# Shaping a nanobody against an HxlR-type protein

The target is an HTH hxlR-type domain-containing protein from Candidatus Marsarchaeota group 2.

Target sequence: MQSTSKVCPIVATIHRIGSEWKLIIIRYLMDRPLRFNQLLRLSGADSKTLSRVLRQLEDEGLVRREVISTRPFAVEYSLTEQAQELRPVIEEMRRWGEKWIDLEAEARELAGVIDDA

Starting nanobody, numbered sequentially along the chain: QVQLQESGGGLVQAGGSLRLSCAASGSVDLILSAGWYRQAPGKQRELVAHSKIGRLPYYADSVKGRFTISRDNAKNTVYLQMNSLKPEDTAVYYCNAQIDLSDDSVGNYWGQGTQVTVSS

Predicted structure:
Amino acid sequence: MQSTSKVCPIVATIHRIGSEWKLIIIRYLMDRPLRFNQLLRLSGADSKTLSRVLRQLEDEGLVRREVISTRPFAVEYSLTEQAQELRPVIEEMRRWGEKWIDLEAEARELAGVIDDA
Amino acid sequence: QVQLQESGGGLVQAGGSLRLSCAASGSVDLILSAGWYRQAPGKQRELVAHSKIGRLPYYADSVKGRFTISRDNAKNTVYLQMNSLKPEDTAVYYCNAQIDLSDDSVGNYWGQGTQVTVSS
């Protein structure tokens, strides 16, 4: 109780969403709900990694999983209302990165190994 | 079935600008990636610009700084803004897109092309 009242909110936010994969998936879902295979194709993650991250985001109340069809079976993932409130945070991260980071140099260092979300 | 339709080509003087559009119609759910290619008479088709969701766009060296690829996902349309046009940019411009269809399958599609002619 007492120790949690002294936790920096920025640090607490990083603890919850501060993994590269979580942020990548959250960003893709900002625009619309997506199916699992769409997230695989966009993110470049393998199926095991994507399943794990989506489960974590679901457990944290940031992503909702919905069955949208049973014939054929189809599932969509979407951001919860709480997670949608991260939009200004994600947008400001993008704006700052575009201003201060040499994104072309960063892309060359990340090419071929790391998904490019 | 998906169809890609280019538009916005034409005749323009050197130094001018054109904006090409590539509209996807049919059972389109999401354009995963799209590119602009060009082919001048007697030459091979070459990649000019390429966009994939979530990645920095690619540009051929010959157009970098002058051309900008962009997209409007709500309209299923990809654009190529071409500024500071040179006679060497004269070609038929083709749109290519990798598209996630409504049935969760993926297809690769080409448009019919639009002529761009840059006069000196």

All structures and substitution effects here come from computational prediction, not measurement.

## CDR3 and its partners in CDR2

The first step is D100E. In the binder's CDR3, D100 forms salt bridges with target R35 and R41, and both packs against and hydrogen-bonds to target Q38. The binder ends up with far worse predicted binding and cannot be placed reliably. The charge is unchanged, so glutamate's extra methylene probably carries it out of position. The starting design remains the incumbent, the best so far.

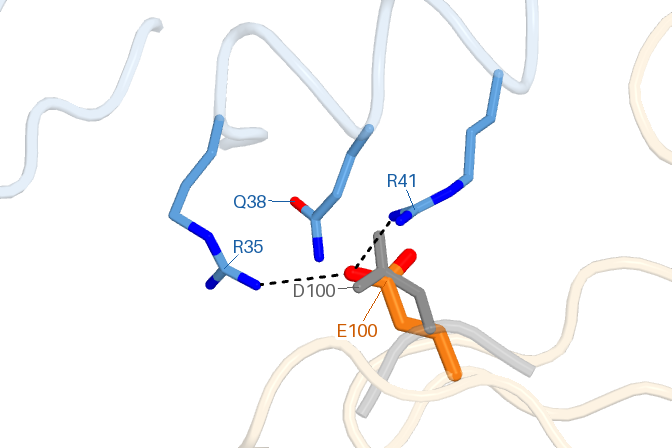
D100E, with the old side chain in gray, the new one in orange, and target R35, Q38 and R41 in blue. Here and below, any dashes link polar atoms that lie close in one sampled model; some don't hold up in repeat predictions, and the text doesn't count them.

Next door, L101Y replaces a leucine that only grazes target R35. It renders the binder less sticky in the model and is dropped. No dependable pose emerges, and so slight a contact explains little, though the ring may be hard to accommodate.

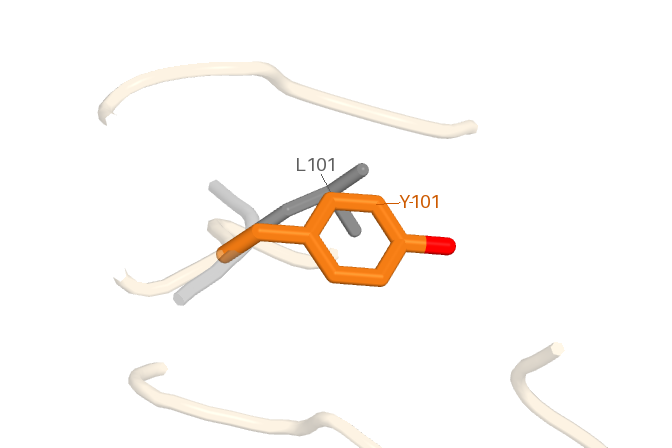
L101Y, with no target residue close enough to draw.

I53F and D104K come together. I53, in CDR2, rests against target Y28 and L42, while D104 pairs with target R35 and R41 and hydrogen-bonds to target N37. The predicted effect is unfavorable, and the binding mode becomes uncertain. A lysine facing arginines should be repelled, but the bulkier phenylalanine could also contribute. Neither is kept.

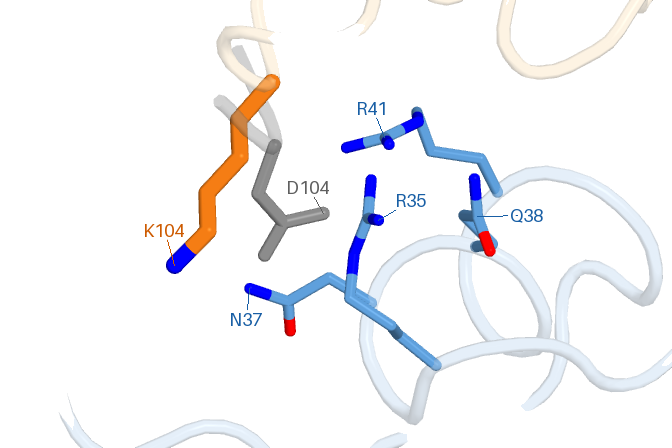
D104K beside target R35, N37, Q38 and R41.

D100T returns to the aspartate held by target R35, Q38 and R41. The binder is predicted to bind far worse, with no convincing placement, so D100 stays. Threonine lacks the charge and glutamate is longer, which suggests that both charge and reach matter here.

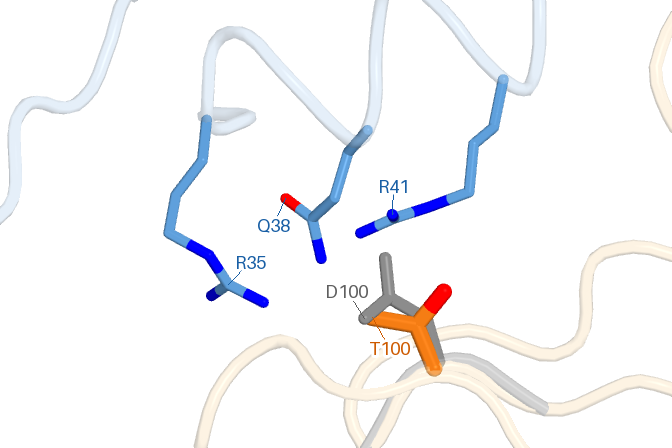
D100T laid onto the earlier design's pose, with target R35, Q38 and R41.

V106I enlarges a CDR3 valine lying against target R41. This leaves the modelled binder about as sticky as before, and the incumbent stands. Isoleucine meets the same arginine, and its added carbon apparently finds nothing useful to cover.

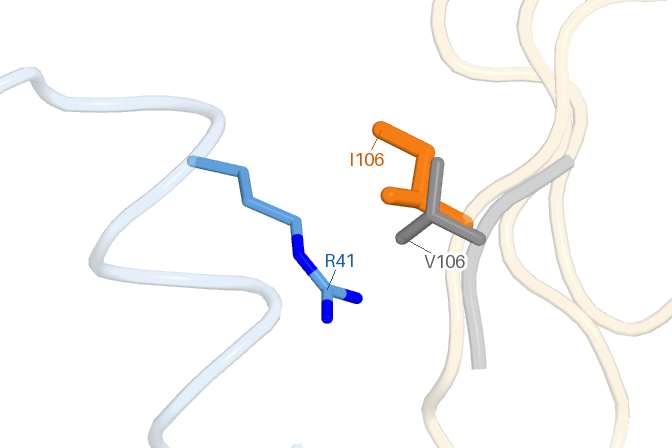
V106I next to target R41.

The next step combines R55N, at a CDR2 residue that leans on target D116, with V106E, again beside target R41. The computed effect is essentially neutral, and neither is carried forward. The pose shifts: N55 meets target L110, and E106 forms a salt bridge with target R41. Binder K52 and Y58 also gain contacts, while D100 trades packing against target Q38 for R41. An added salt bridge need not bring a net gain when the interface rearranges around it.

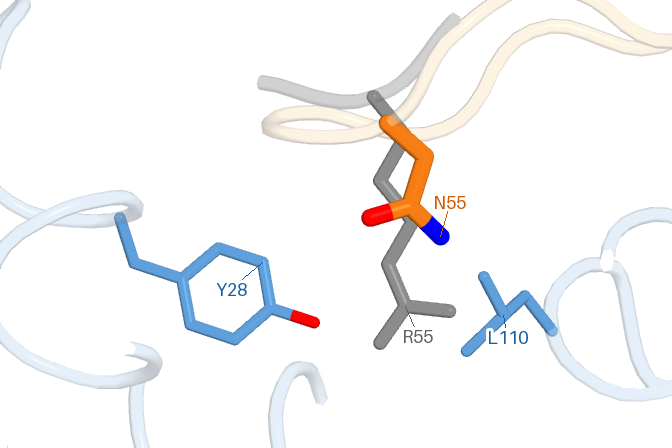
R55N with target Y28 and L110, the old binder laid onto the new pose.

## Around the target's R32, R35 and Q38

D29T alters a CDR1 aspartate that forms salt bridges with target R32 and R35, a backbone hydrogen bond with R32, and a hydrogen bond with target Q38. Predicted binding ends up far worse, and the substitution is discarded. The model cannot settle on a pose, plausibly because a neutral hydroxyl is no replacement for a carboxylate between arginines.

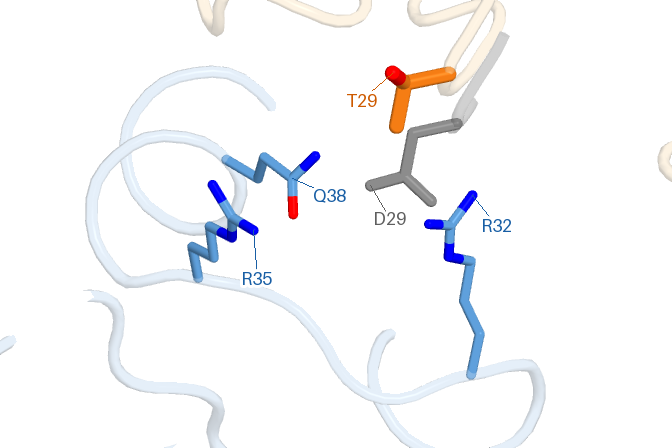
D29T with target R32, R35 and Q38.

L30Y changes the neighboring leucine, which sits against target L42. It makes the binder less sticky in the prediction, so L30 stays. There is no trustworthy structure to inspect, but tyrosine may be too large or too polar for this leucine-to-leucine contact.

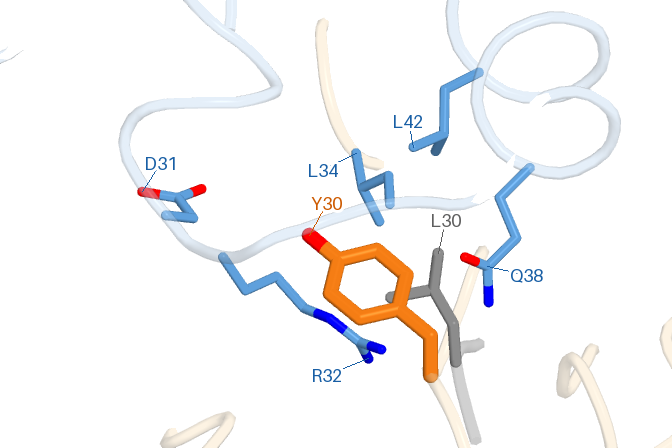
L30Y among target D31, R32, L34, Q38 and L42.

D104Q puts an amide in place of the acid that engages target R35, N37 and R41. The computed result is unfavorable, with the binder's position unresolved, and D104 is retained. Both glutamine and the earlier lysine remove the negative charge, so lost salt bridges are a likely common cause.

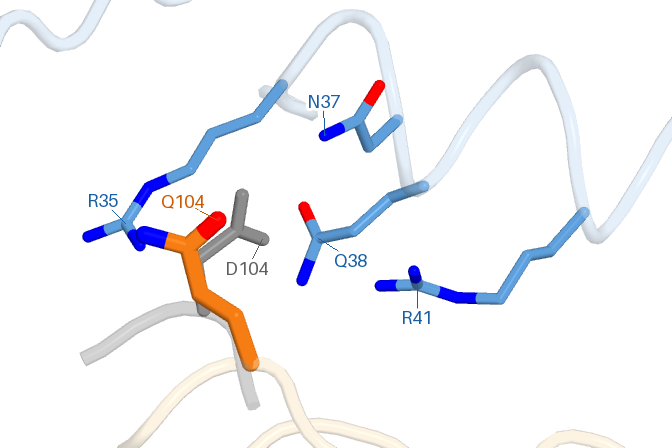
D104Q with target R35, N37, Q38 and R41.

D29W revisits the aspartate facing target R32, R35 and Q38. The binder is expected to bind far worse and has no credible docked position, so the incumbent holds. Small threonine and large tryptophan fare alike, pointing to the missing carboxylate more than to size.

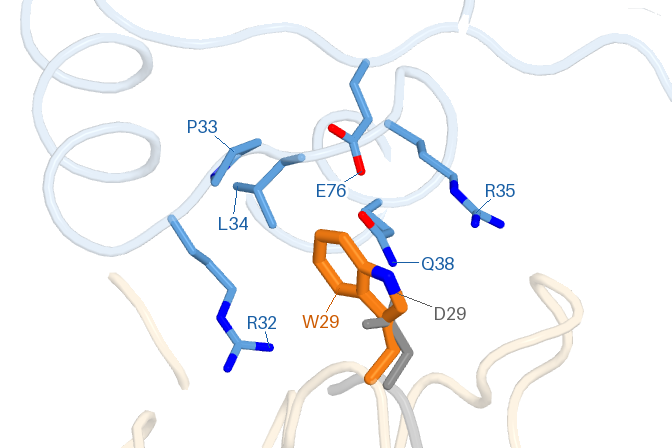
D29W with target R32, P33, L34, R35, Q38 and E76.

## CDR2 near the target's Y28 and C-terminal region

G54I adds a side chain where glycine merely brushes target R27, Y28 and A117. It renders the modelled binder stickier, and this design becomes the incumbent. I54 packs against target R27 and Y28, and binder R55 gains a hydrogen bond to the backbone of target S43. The isoleucine probably fills vacant space against the tyrosine ring and the arginine's hydrocarbon stem.

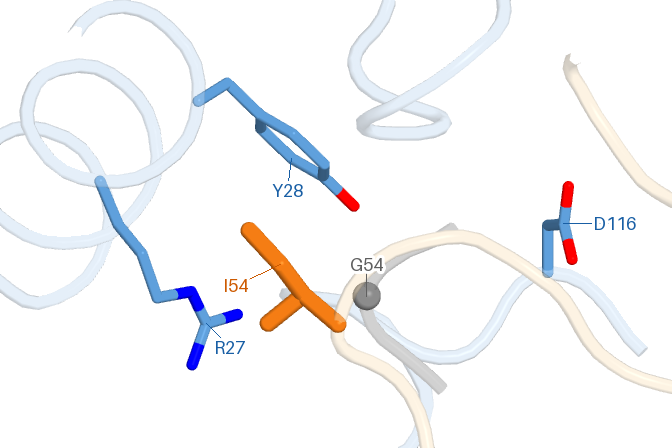
G54I with target R27, Y28 and D116.

R55F replaces that arginine, which now also packs and forms a salt bridge with target D115. The predicted effect is favorable, and F55 joins I54 in the incumbent. Yet the phenylalanine gives up those interactions and only skims target Y28 and L42, so the contacts do not explain the gain.

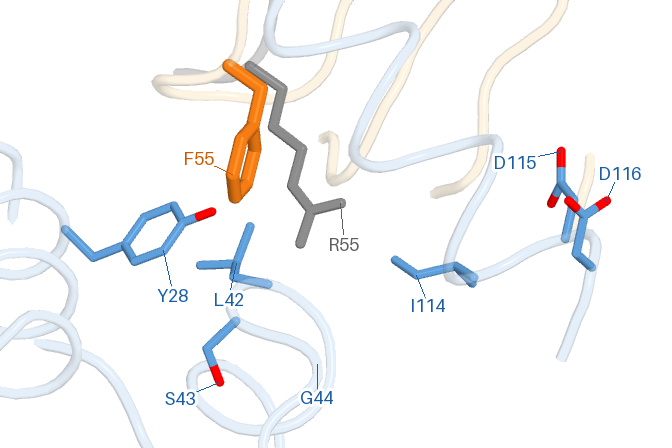
R55F with target Y28, L42, S43, G44, I114, D115 and D116.

F55E swaps that ring, in light contact with target Y28 and L42, for an acid. The binder ends up predicted to bind about as well as before, and F55 stays. E55 hardly reaches target Y28. Elsewhere, binder D100 regains a lapsed salt bridge with target R35, and I53 loses a backbone hydrogen bond to target Y28. The previous gain may owe more to removing arginine than to adding a ring, although R55N brings no gain when paired with V106E in the starting design.

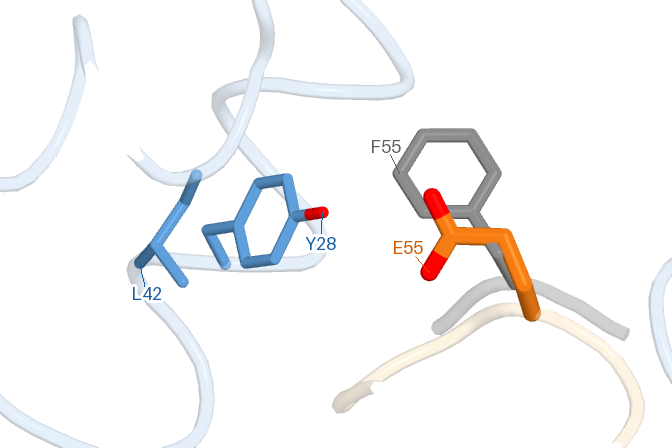
F55E near target Y28 and L42.

L56W enlarges a leucine that rests on target L103. In the model the binder is no more or less sticky, and the substitution is set aside. Tryptophan packs against target E98 and L103 and hydrogen-bonds to target E104. The cost of accommodating its bulk may cancel those additions.

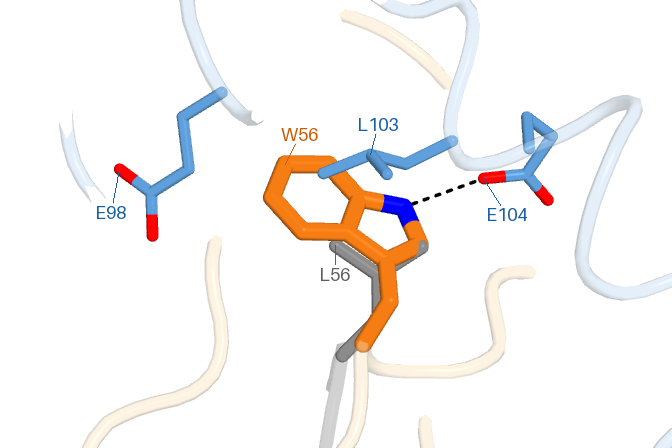
L56W with target E98, L103 and E104.

## Side chains around the target's L42

L30H and L32Q change CDR1 together. Both leucines contact target L42, and L32 also lies against target R41. The prediction is strongly unfavorable, with no well-defined complex, and both leucines remain. Polar replacements probably disrupt a hydrophobic patch, though their separate effects cannot be told apart.

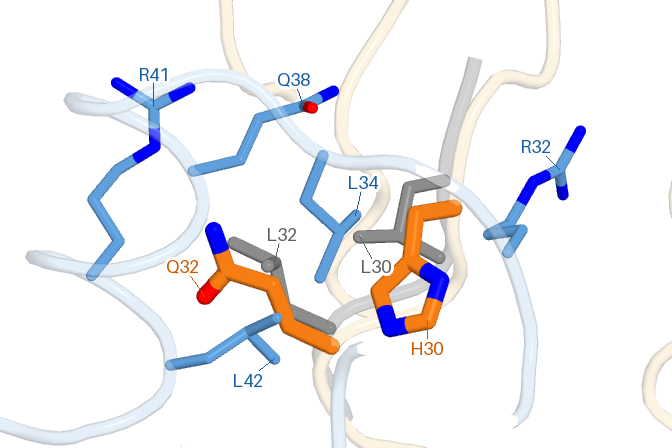
L30H and L32Q with target R32, L34, Q38, R41 and L42.

F55Y adds a hydroxyl to the ring at the edge of target Y28 and L42. Computed binding ends up about the same, leaving the incumbent in place. Tyrosine makes only glancing contact with target Y28, consistent with a loosely held, tolerant position.

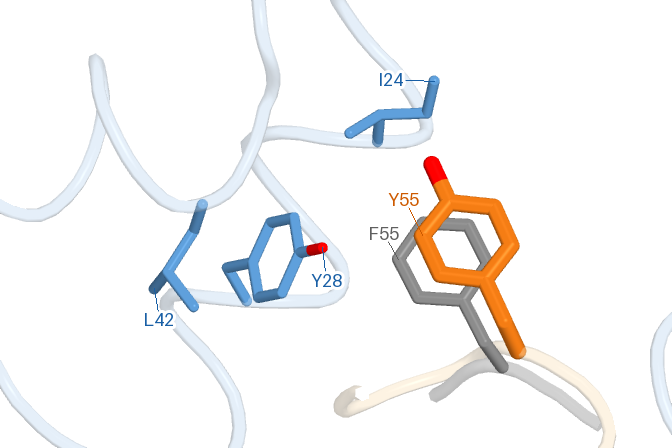
F55Y with target I24, Y28 and L42.

## The CDR2 and CDR3 flanks

L56I and V106A reshape the leucine on target L103 and shorten the valine on target R41. Together they render the binder stickier in the prediction, and both enter the incumbent. I56 touches target E98, L103 and A107, while A106 still reaches R41. Binder H50 gains packing against target A111, and binder Y58 against target A107 and R108. Meanwhile, L30 loses its contact with target L42, and I53 its backbone hydrogen bond to target Y28. CDR2 may be seating better against the target's C-terminal region, but neither substitution can be credited alone.

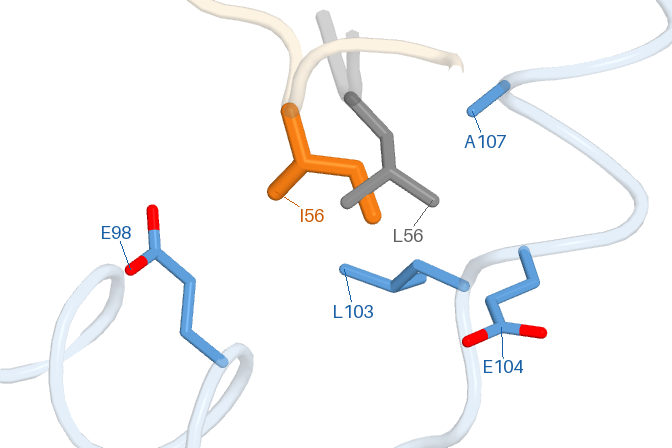
L56I with target E98, L103, E104 and A107.

L101Q replaces the CDR3 leucine that scarcely meets target R35. It has no clear predicted effect and is not adopted. Q101 makes a backbone hydrogen bond with that arginine, but the binder's framework K64 comes close to target R108, and the like charges may offset any benefit.

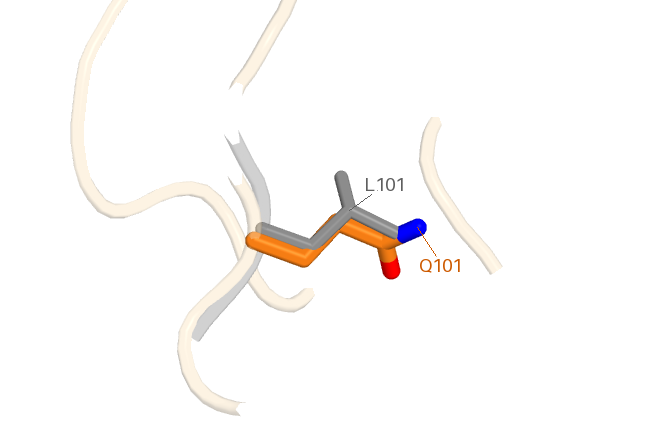
L101Q, with no target residue near enough to show.

## What this target wants from a binder

The best design overall carries G54I, R55F, L56I and V106A. Its predicted binding is far better than that of the start, though confidence in the modelled interface is only moderate.

Final sequence: QVQLQESGGGLVQAGGSLRLSCAASGSVDLILSAGWYRQAPGKQRELVAHSKIIFIPYYADSVKGRFTISRDNAKNTVYLQMNSLKPEDTAVYYCNAQIDLSDDSAGNYWGQGTQVTVSS

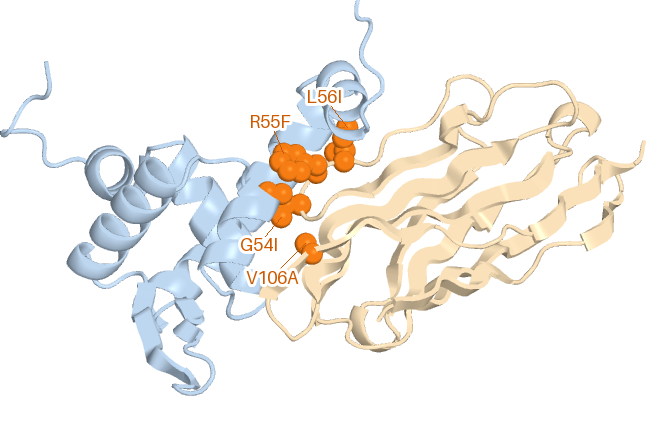
The whole final complex, with the target in pale blue, the binder in pale orange, and side chains that differ from the start as orange spheres.

The predictions favor aspartates at binder positions 29, 100 and 104, facing the target's R32, R35 and R41. Every variant that replaces one fares worse, and at position 100 even glutamate is strongly disfavored.

Beside these charges, the predictions favor aliphatic packing: binder L32 and I53 against target L42, I53 and I54 against target Y28, and I56, supported by Y58, along the target's C-terminal region. Position 55 accepts phenylalanine, tyrosine or glutamate about equally, with phenylalanine preferred over arginine. Position 106 also appears tolerant, and alanine is enough to reach target R41.

The changes to avoid, by these predictions, are removing the key aspartates, making L30 and L32 polar together, and placing tyrosine at binder position 30 or 101. Extra contacts alone, as with tryptophan at 56, do not guarantee better predicted binding.